# Fitting a nanobody to a PilZ domain

The surface our nanobody covers is a stretch of strands and neighbouring loops, where arginines flank a hydrophobic patch. It belongs to a PilZ domain-containing protein from unclassified Acidobacteriota.

Our target: MDDERRSDRRVGVNLSTRWRGVTGSHEGRIEDLSVNGCFVNTKGAADVGEIISLLIKRPSGQWLPLRGKVVSTQQLVGFSLSFSILDEKEQQSLRELVEIHA

Our starting nanobody: QVKLEESGGGLVQAGGSLRLSCAASGSTSSIYMVGWFRQAPGKEREFVADIARKSNFTYYADSVKGRFTIYRDNYKNTVYLQMNSLKPEDTAVYYCNAFDASTAEFYWGQGTQVTVSS

The two are predicted to dock like this:
């Protein structure tokens, strides 16, 4: 559908994540997801502008590797991440993950 | 399962250059990102640079942009950090970090000391 092509479509999810920032390695939950970004619920701290390496656990149990920049934070809750492009295969996997949860 | 060994640190005068190496061994086929972090005495660890294993994507901290270059040799399973125009503020222990996409494991090296004298 045409709505699935919009880059701002966000879907509610509850997926495990592991991520690395400037202070080290952390765990969390992905609470929303789009082709452009996600919200990470986590006890780990991150600052706006920080580059994050992120793995999102797919329903299959396989990890999806992504990379992004922190665009906003919520104290003691987590942060919003805007994804950077790594390669075409990761991008396609992200589109599919969003579509499954749409 | 993955071991990281840093080398190339040392003492250098300001304006000089060093090349750090991070050699990975073990089950390395699913490492997707390798990066460098550093920690100066009395300061928090900070990101320096990283590189993807399967593309030429790189990213640098603003404080090192234009002076440091990260690159890889996939045949040797080694990532390099070329550090030029070194400043006393670059003095730190430099750590390699690898992120494995199949196991979601992070691996850290033991660190290598870089000391830049004025």
């Amino acid at each position: 559908m045409d709505d699935e092509r919009r880059s701002d479509r966000r879907v509610g999810v509850n997926l495990s994540t592991r991520w690395r920032g400037v202070t080290g390695s952390h765990e969390g939950r992905i609470e929303d997801l789009s082709v452009n970004g996600c919200f990470v619920n986590t006890k780990g701290a991150a600052d706006v502008g920080e580059i994050i390496s992120l793995l999102i656990k797919r329903p299959s149990g396989q990890w999806l590797p992504l990379r992004g920049k922190v665009v906003s934070t919520q104290q003691l809750v987590g942060f919003s991440l805007s994804f950077s492009i790594l390669d075409e295969k990761e991008q396609q996997s992200l589109r599919e993950l969003v579509e499954i949860h749409a | 399962q993955v071991k990281l060994e840093e080398s190339g640190g040392g003492l250098v005068q300001a304006g000089g250059s060093l090349r750090l190496s991070c050699a990975a061994s073990g089950s390395t086929s699913s490492i997707y990102m390798v990066g460098w972090f550093r920690q100066a005495p009395g300061k928090e660890r900070e990101f320096v640079a990283d590189i993807a294993r399967k593309s030429n994507f790189t990213y640098y901290a603003d404080s090192v942009k234009g002076r440091f270059t990260i690159y890889r040799d996939n045949y040797k399973n080694t990532v390099y950090l070329q550090m030029n125009s070194l400043k006393p503020e670059d003095t730190a222990v430099y750590y390699c970090n690898a992120f494995d996409a199949s196991t979601a494991e992070f691996y850290w090296g033991q660190g290598t000391q870089v000391t830049v004298s004025s």

Every structure here is predicted, and every effect on binding is computed from those models rather than measured. Numbering runs sequentially along each chain, without an antibody scheme. All substitutions are in the nanobody, and each mutant is built on and compared with the best design so far, the reference.

## 1. Position 104

We begin in CDR3 with glutamine in place of Ala104, which nestles against target Arg18 and Trp63 and makes a backbone hydrogen bond to that arginine. The short version: far worse predicted binding. No reliable binding arrangement emerges, perhaps because a longer side chain lacks room.

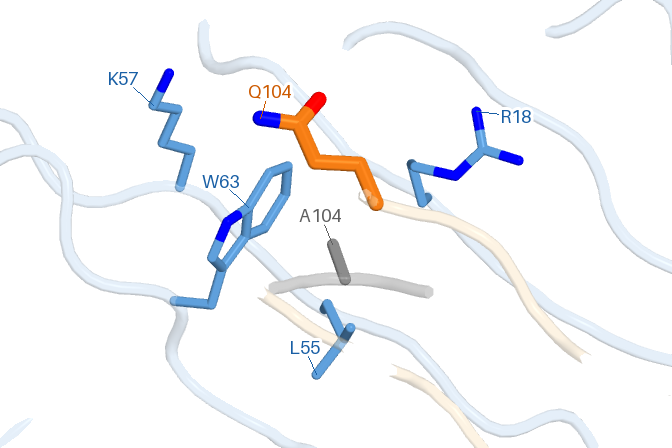
Glutamine (orange) in place of Ala104 (gray), with target Arg18, Leu55, Lys57 and Trp63 in blue. Throughout, dashed lines are the polar contacts of just the one model drawn; a bond that most other predictions lack is treated as absent in the text.

## 2. Position 33

Met33, in CDR1, rests against target Arg67. If we introduce tryptophan in its place, what we expect is much looser binding. The model cannot place the nanobody with confidence; the rigid rings may not fit where flexible methionine does.

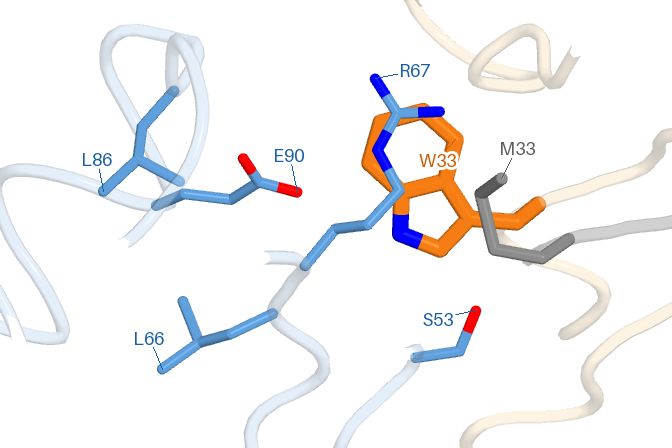
Tryptophan in place of Met33, near target Ser53, Arg67 and Leu86.

## 3. Positions 99, 104 and 106

Now take tyrosine in place of Phe99, leucine in place of Ala104 and tryptophan in place of Phe106. The phenylalanines cover target Ser53, Leu55, Arg18 through Arg20, and Ser25, while the alanine meets Arg18 and Trp63. What happens to predicted binding is that it drops sharply. With no dependable complex, we cannot assign blame.

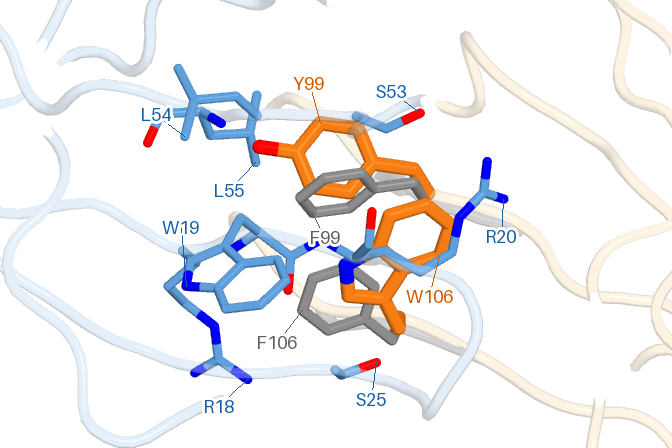
Tryptophan in place of Phe106 and tyrosine in place of Phe99, overlaid on the reference pose near target Arg20 and Leu55.

## 4. Position 100

Next comes phenylalanine in place of Asp100, which only grazes target Leu55. In short, binding is predicted to be worse. The ring also just grazes Leu55. Binder Tyr59 gains contacts, but Phe57 loses target Arg67 and Phe106 loses target Arg18, so the cost may be indirect.

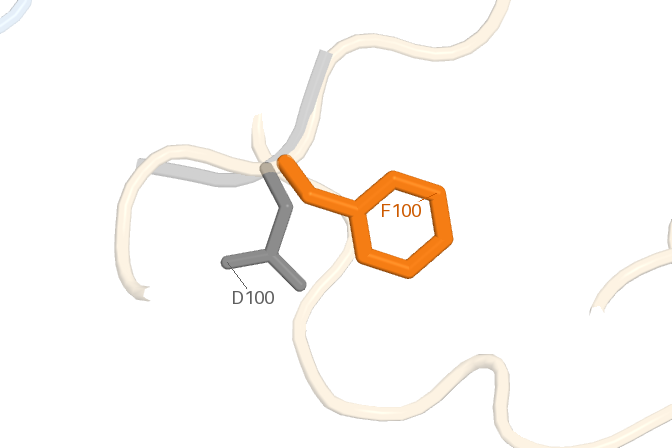
Phenylalanine in place of Asp100, with no target residue close enough to draw.

## 5. Position 30

Ser30, in CDR1, has no lasting contact with the target. If we put glycine in its place, we see tighter predicted binding, and this mutant becomes the reference. Glycine has no lasting contact either, so contacts don't explain the gain. Its backbone freedom might help the loop settle.

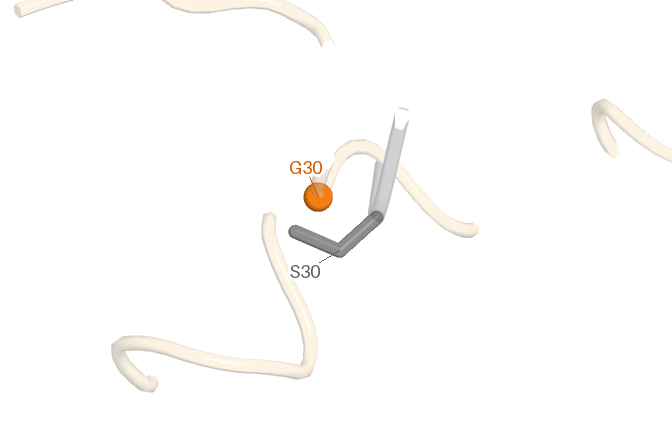
Glycine in place of Ser30, with no target residue near enough to show.

## 6. Positions 32, 33, 57 and 100

Consider valine in place of Tyr32, aspartate for Met33, tyrosine for Phe57 and leucine for Asp100. In the reference, Tyr32 lies on target Pro65 and hydrogen-bonds to Glu90, Phe57 covers target Arg67 and Ile85 through Asp87, and the others hardly touch. Modelled binding goes down steeply.

Asp33 gains a salt bridge to target Arg20 and a hydrogen bond to Ser53. But Val32 keeps only target Pro65, and Tyr57 only target Ile85, and those losses may outweigh the gain.

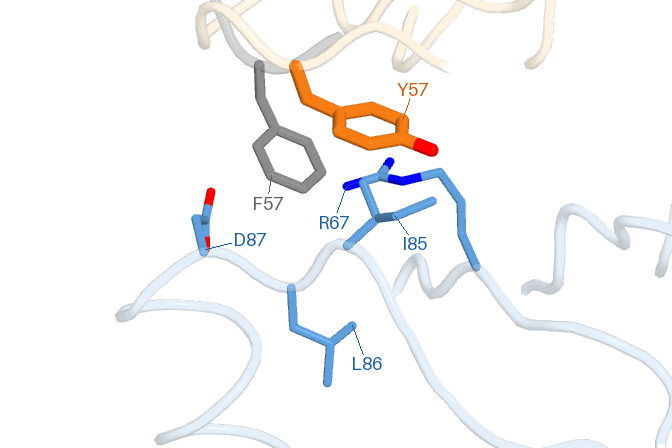
Tyrosine in place of Phe57, beside target Arg67, Ile85, Leu86 and Asp87.

## 7. Positions 32, 33, 97 and 103

Here we have isoleucine in place of Tyr32, alanine for Met33, tryptophan for Asn97 and tyrosine for Thr103. Tyr32 and Asn97 hydrogen-bond to target Glu90 and Arg20 respectively; the others brush target Arg67 and Trp63. The short version: predicted binding is much weaker. No convincing complex forms, possibly because two hydrogen-bonding side chains go at once.

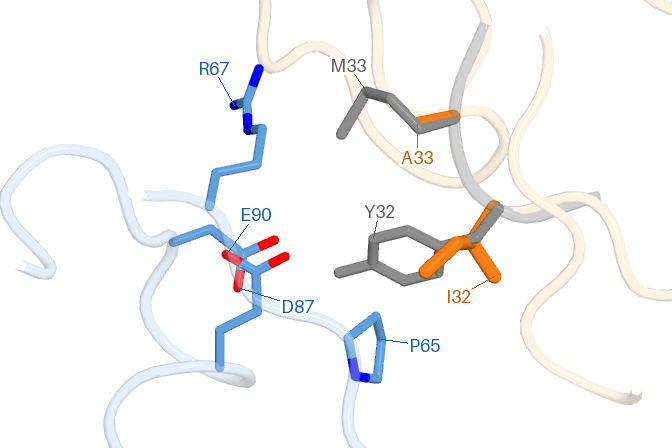
Isoleucine in place of Tyr32 and alanine in place of Met33, overlaid on the reference pose near target Pro65, Arg67 and Glu90.

## 8. Positions 32, 50, 57 and 99

This mutant has serine in place of Tyr32, isoleucine for Asp50, asparagine for Phe57 and isoleucine for Phe99. Asp50 forms a salt bridge with target Arg67, and the rings cover target residues including Leu55, Pro65 and Leu86. If we introduce all four, we expect roughly steady binding, so the reference stays.

The salt bridge goes, but Ile99 meets target Arg20 and Leu55, Met33 reaches target Ser53 and Pro65, and binder Ser55 finds target Asp87. This repacking may compensate.

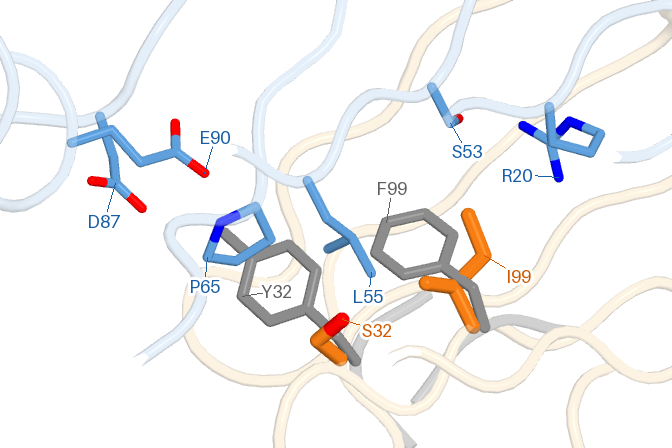
Isoleucine in place of Phe99 and serine in place of Tyr32, near target Arg20, Leu55 and Pro65.

## 9. Position 104

Now try glycine in place of Ala104, the neighbour of target Arg18 and Trp63. What happens to computed binding is that it goes down. The backbone hydrogen bond survives and others appear elsewhere, but packing on both neighbours disappears, suggesting that the methyl group helps in this setting.

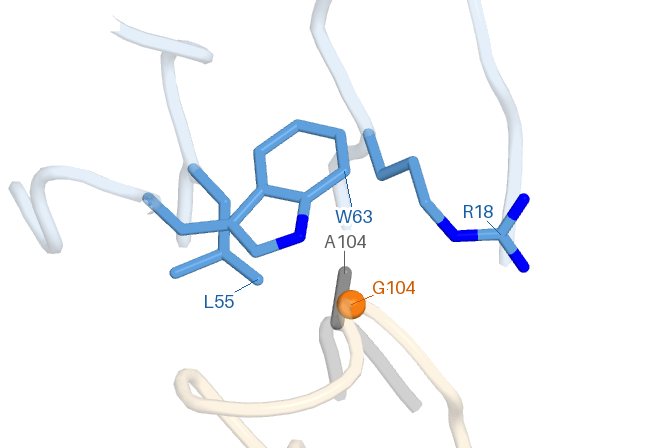
Glycine in place of Ala104, with target Arg18, Leu55 and Trp63.

## 10. Positions 32, 57, 59 and 99

We put aspartate in place of Tyr32, tryptophan for Phe57, phenylalanine for Tyr59 and tyrosine for Phe99. The original rings touch target Ile51, Leu55, Pro65, Ile85 and Glu90, among others. In brief: far worse modelled binding. The placement is uncertain, though repulsion between Asp32 and target Glu90 could contribute.

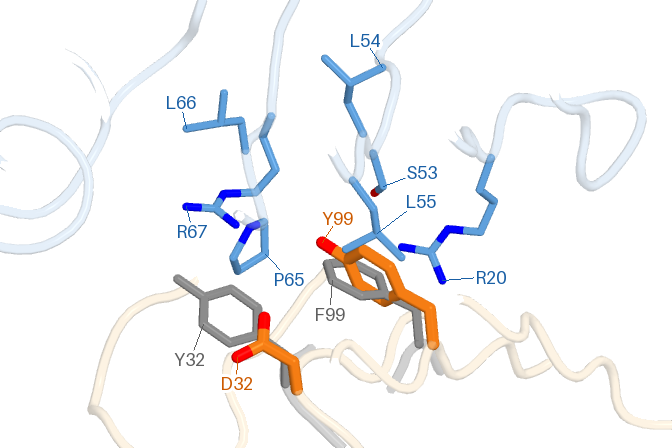
Tyrosine in place of Phe99 and aspartate in place of Tyr32, near target Ser53, Leu55 and Pro65.

## 11. Position 106

Phe106 sits among target Arg18, Trp19, Arg20, Ser25 and Leu55. If we introduce tyrosine in its place, the prediction is much looser binding. Tyrosine hydrogen-bonds to the target backbone at Trp19 and His26, yet stops packing against Trp19, Arg20 and Leu55. Satisfying the hydroxyl may pull the ring from its seat.

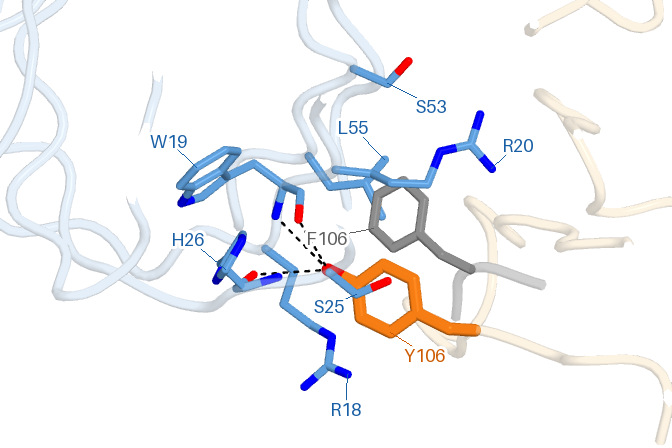
Tyrosine in place of Phe106, with target Trp19, Arg20, His26 and Leu55.

## 12. Positions 32, 50, 101 and 103

Take lysine in place of Tyr32, glutamate for Asp50, histidine for Ala101 and isoleucine for Thr103. The originals engage target Pro65, Glu90 and Arg67, and skim Trp63. Expected binding falls a long way. There is no trustworthy complex to inspect, but histidine might crowd target Pro65.

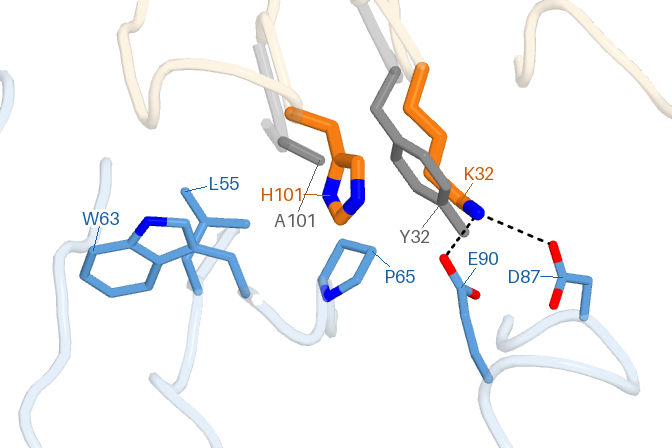
Histidine in place of Ala101 and lysine in place of Tyr32, near target Trp63, Pro65 and Glu90.

## 13. Positions 32, 33, 57 and 104

Next we have glutamine in place of Tyr32, tyrosine for Met33, and leucine for both Phe57 and Ala104. Their target partners include Pro65, Arg67, Leu86 and Arg18. The short version: far poorer computed binding. The nanobody finds no clear placement; bulk at 33 and 104 is a suspect, given our first two mutants.

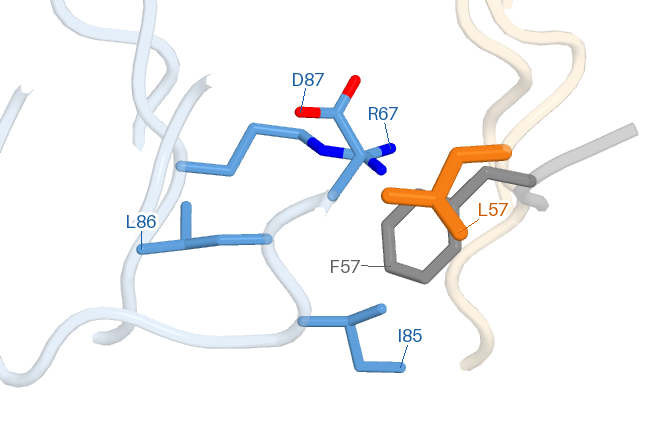
Leucine in place of Phe57, beside target Arg67 and Ile85 through Asp87.

## 14. Positions 32, 33 and 104

Suppose we put leucine in place of Tyr32, phenylalanine for Met33 and proline for Ala104, which face target Pro65, Arg67 and Arg18 respectively. What we expect is much looser binding. The complex is unresolved; proline, which restricts the backbone and lacks an amide hydrogen, could disrupt the bond to target Arg18.

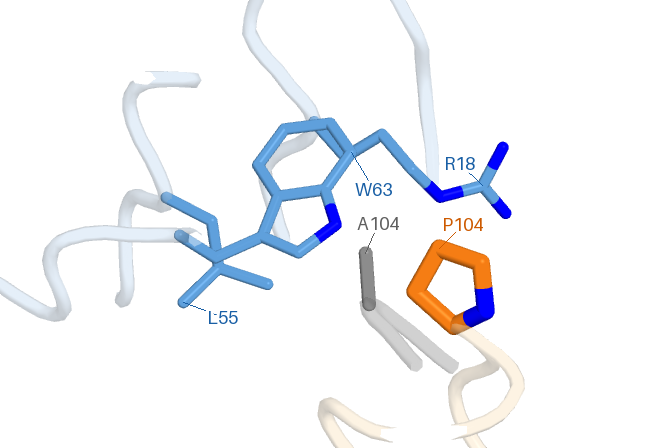
Proline in place of Ala104, with target Arg18, Leu55 and Trp63.

## 15. Positions 99, 103 and 104

Within CDR3, we put methionine in place of Phe99, arginine for Thr103 and glycine for Ala104. Phe99 covers target Ser53, Leu55 and Pro65, Thr103 brushes target Trp63, and Ala104 meets target Arg18 and Trp63. What happens to predicted binding is that it rises sharply, giving us a new reference.

Met99 holds target Leu55 and Pro65, Arg103 hardly touches, and Gly104 keeps the backbone bond. Elsewhere, Tyr32 and Phe106 add packing, and binder Arg45 hydrogen-bonds to the backbone of target Val22. Glycine alone was unfavorable, so the combination may let the loop reseat, but no single substitution earns the credit.

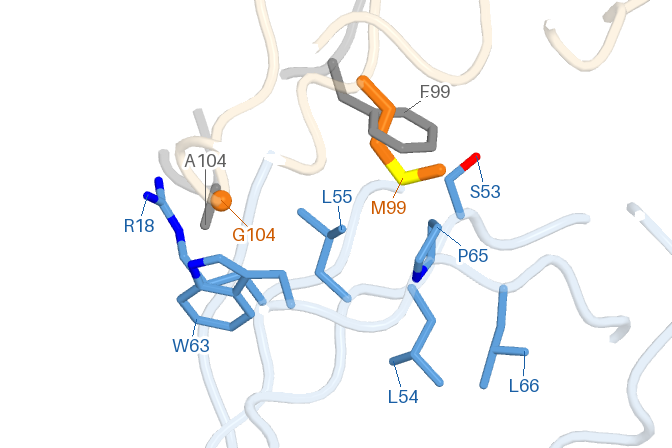
Methionine in place of Phe99 and glycine in place of Ala104, near target Arg18, Leu55, Trp63 and Pro65.

## 16. Positions 33, 52, 53 and 101

Now consider glutamate in place of Met33, tyrosine for Ala52, leucine for Arg53 and valine for Ala101. Met33 touches target Arg67 and Ala101 target Pro65; the others lack steady partners. If we introduce these, we see tighter modelled binding, and all four enter the reference.

Glu33 forms a salt bridge with target Arg20 and a hydrogen bond with Ser53. Tyr52 hydrogen-bonds to target Arg67 and lies against it and Leu86, Val101 spans target Trp63 and Pro65, and Leu53 still has no partner. Together the gains plausibly outweigh lost contacts with target Ile51 and Ile85.

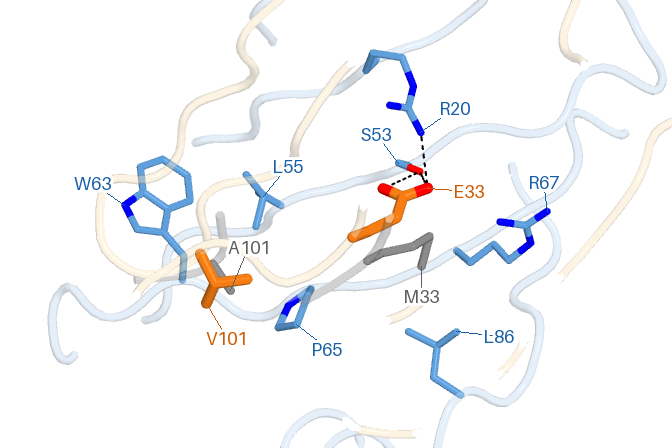
Valine in place of Ala101 and glutamate in place of Met33, near target Arg20, Ser53, Trp63 and Pro65.

## 17. Position 59

We turn to valine in place of Tyr59, which now leans on target Arg67. The short version: no predicted change in binding, so we keep the reference. Valine only skims target Ile85, while Phe57 regains it and Asp50 switches its salt bridge to target Arg20. The neighbours appear to absorb the loss.

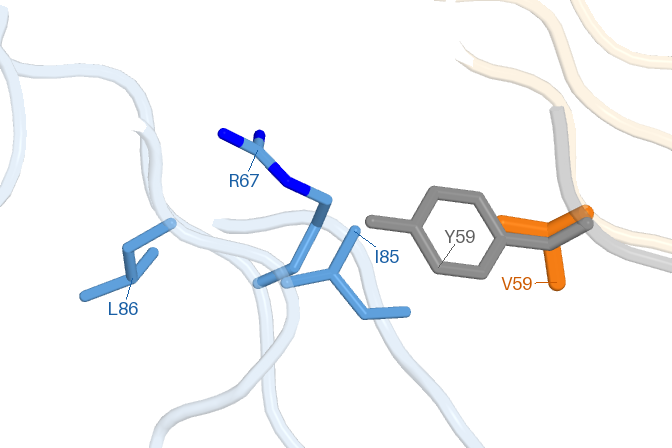
Valine in place of Tyr59, with target Arg67, Ile85 and Leu86.

## 18. Position 106

Phe106 now contacts target Arg18 through Arg20, Ser53 and Leu55. With tryptophan in its place, we expect binding to hold about steady, and the reference stands. Tryptophan keeps those partners, adds target Ser25 and hydrogen-bonds to Ser53. Losses elsewhere, including Tyr52's hydrogen bond to target Arg67, may cancel the benefit.

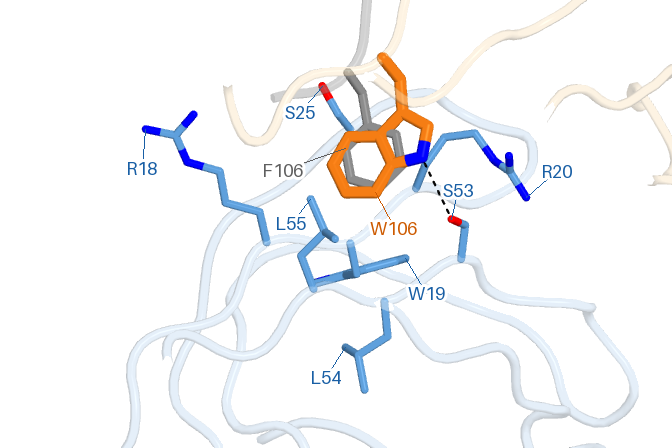
Tryptophan in place of Phe106, among target Arg18, Trp19, Arg20, Ser25, Ser53 and Leu55.

## What this target wants

The best design overall is mutant 16, confidently modelled and predicted to bind far better than the start. It carries Gly30, Glu33, Tyr52, Leu53, Met99, Val101, Arg103 and Gly104.

Its sequence: QVKLEESGGGLVQAGGSLRLSCAASGSTSGIYEVGWFRQAPGKEREFVADIYLKSNFTYYADSVKGRFTIYRDNYKNTVYLQMNSLKPEDTAVYYCNAMDVSRGEFYWGQGTQVTVSS

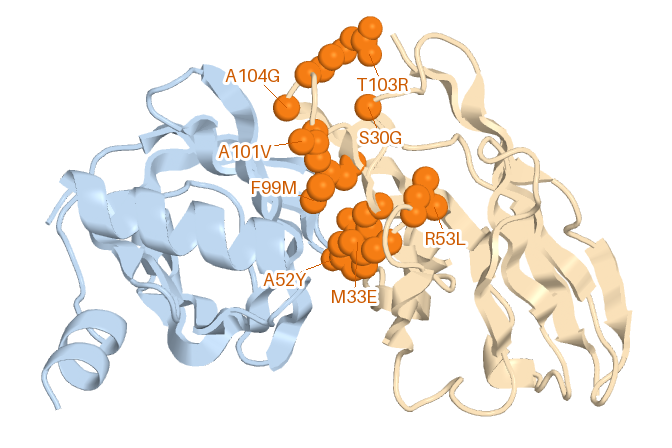
The final complex, with the target pale blue, the nanobody pale orange and side chains that differ from the start as orange spheres.

The predictions favor moderately sized hydrophobic side chains at binder positions 99 and 101, over target Leu55, Trp63 and Pro65. They favor phenylalanine or tryptophan at 106, and a small residue at 104 that preserves the backbone bond to target Arg18. Away from the contacts, glycine at 30 helps on its own.

Around that core, they favor meeting the target's arginines with acids and rings: binder Glu33, Phe37 and Trp108 at Arg20, supported by Asn97, and binder Asp50 and Tyr52 at Arg67. Tyr32 links target Pro65 and Glu90, while the ring at 59 appears dispensable.

They discourage aromatic bulk at 33, longer side chains at 104, phenylalanine at 100 and tyrosine at 106, where new hydrogen bonds come at the expense of packing. Most of the favored substitutions arrive in groups, so the predictions support carrying them together.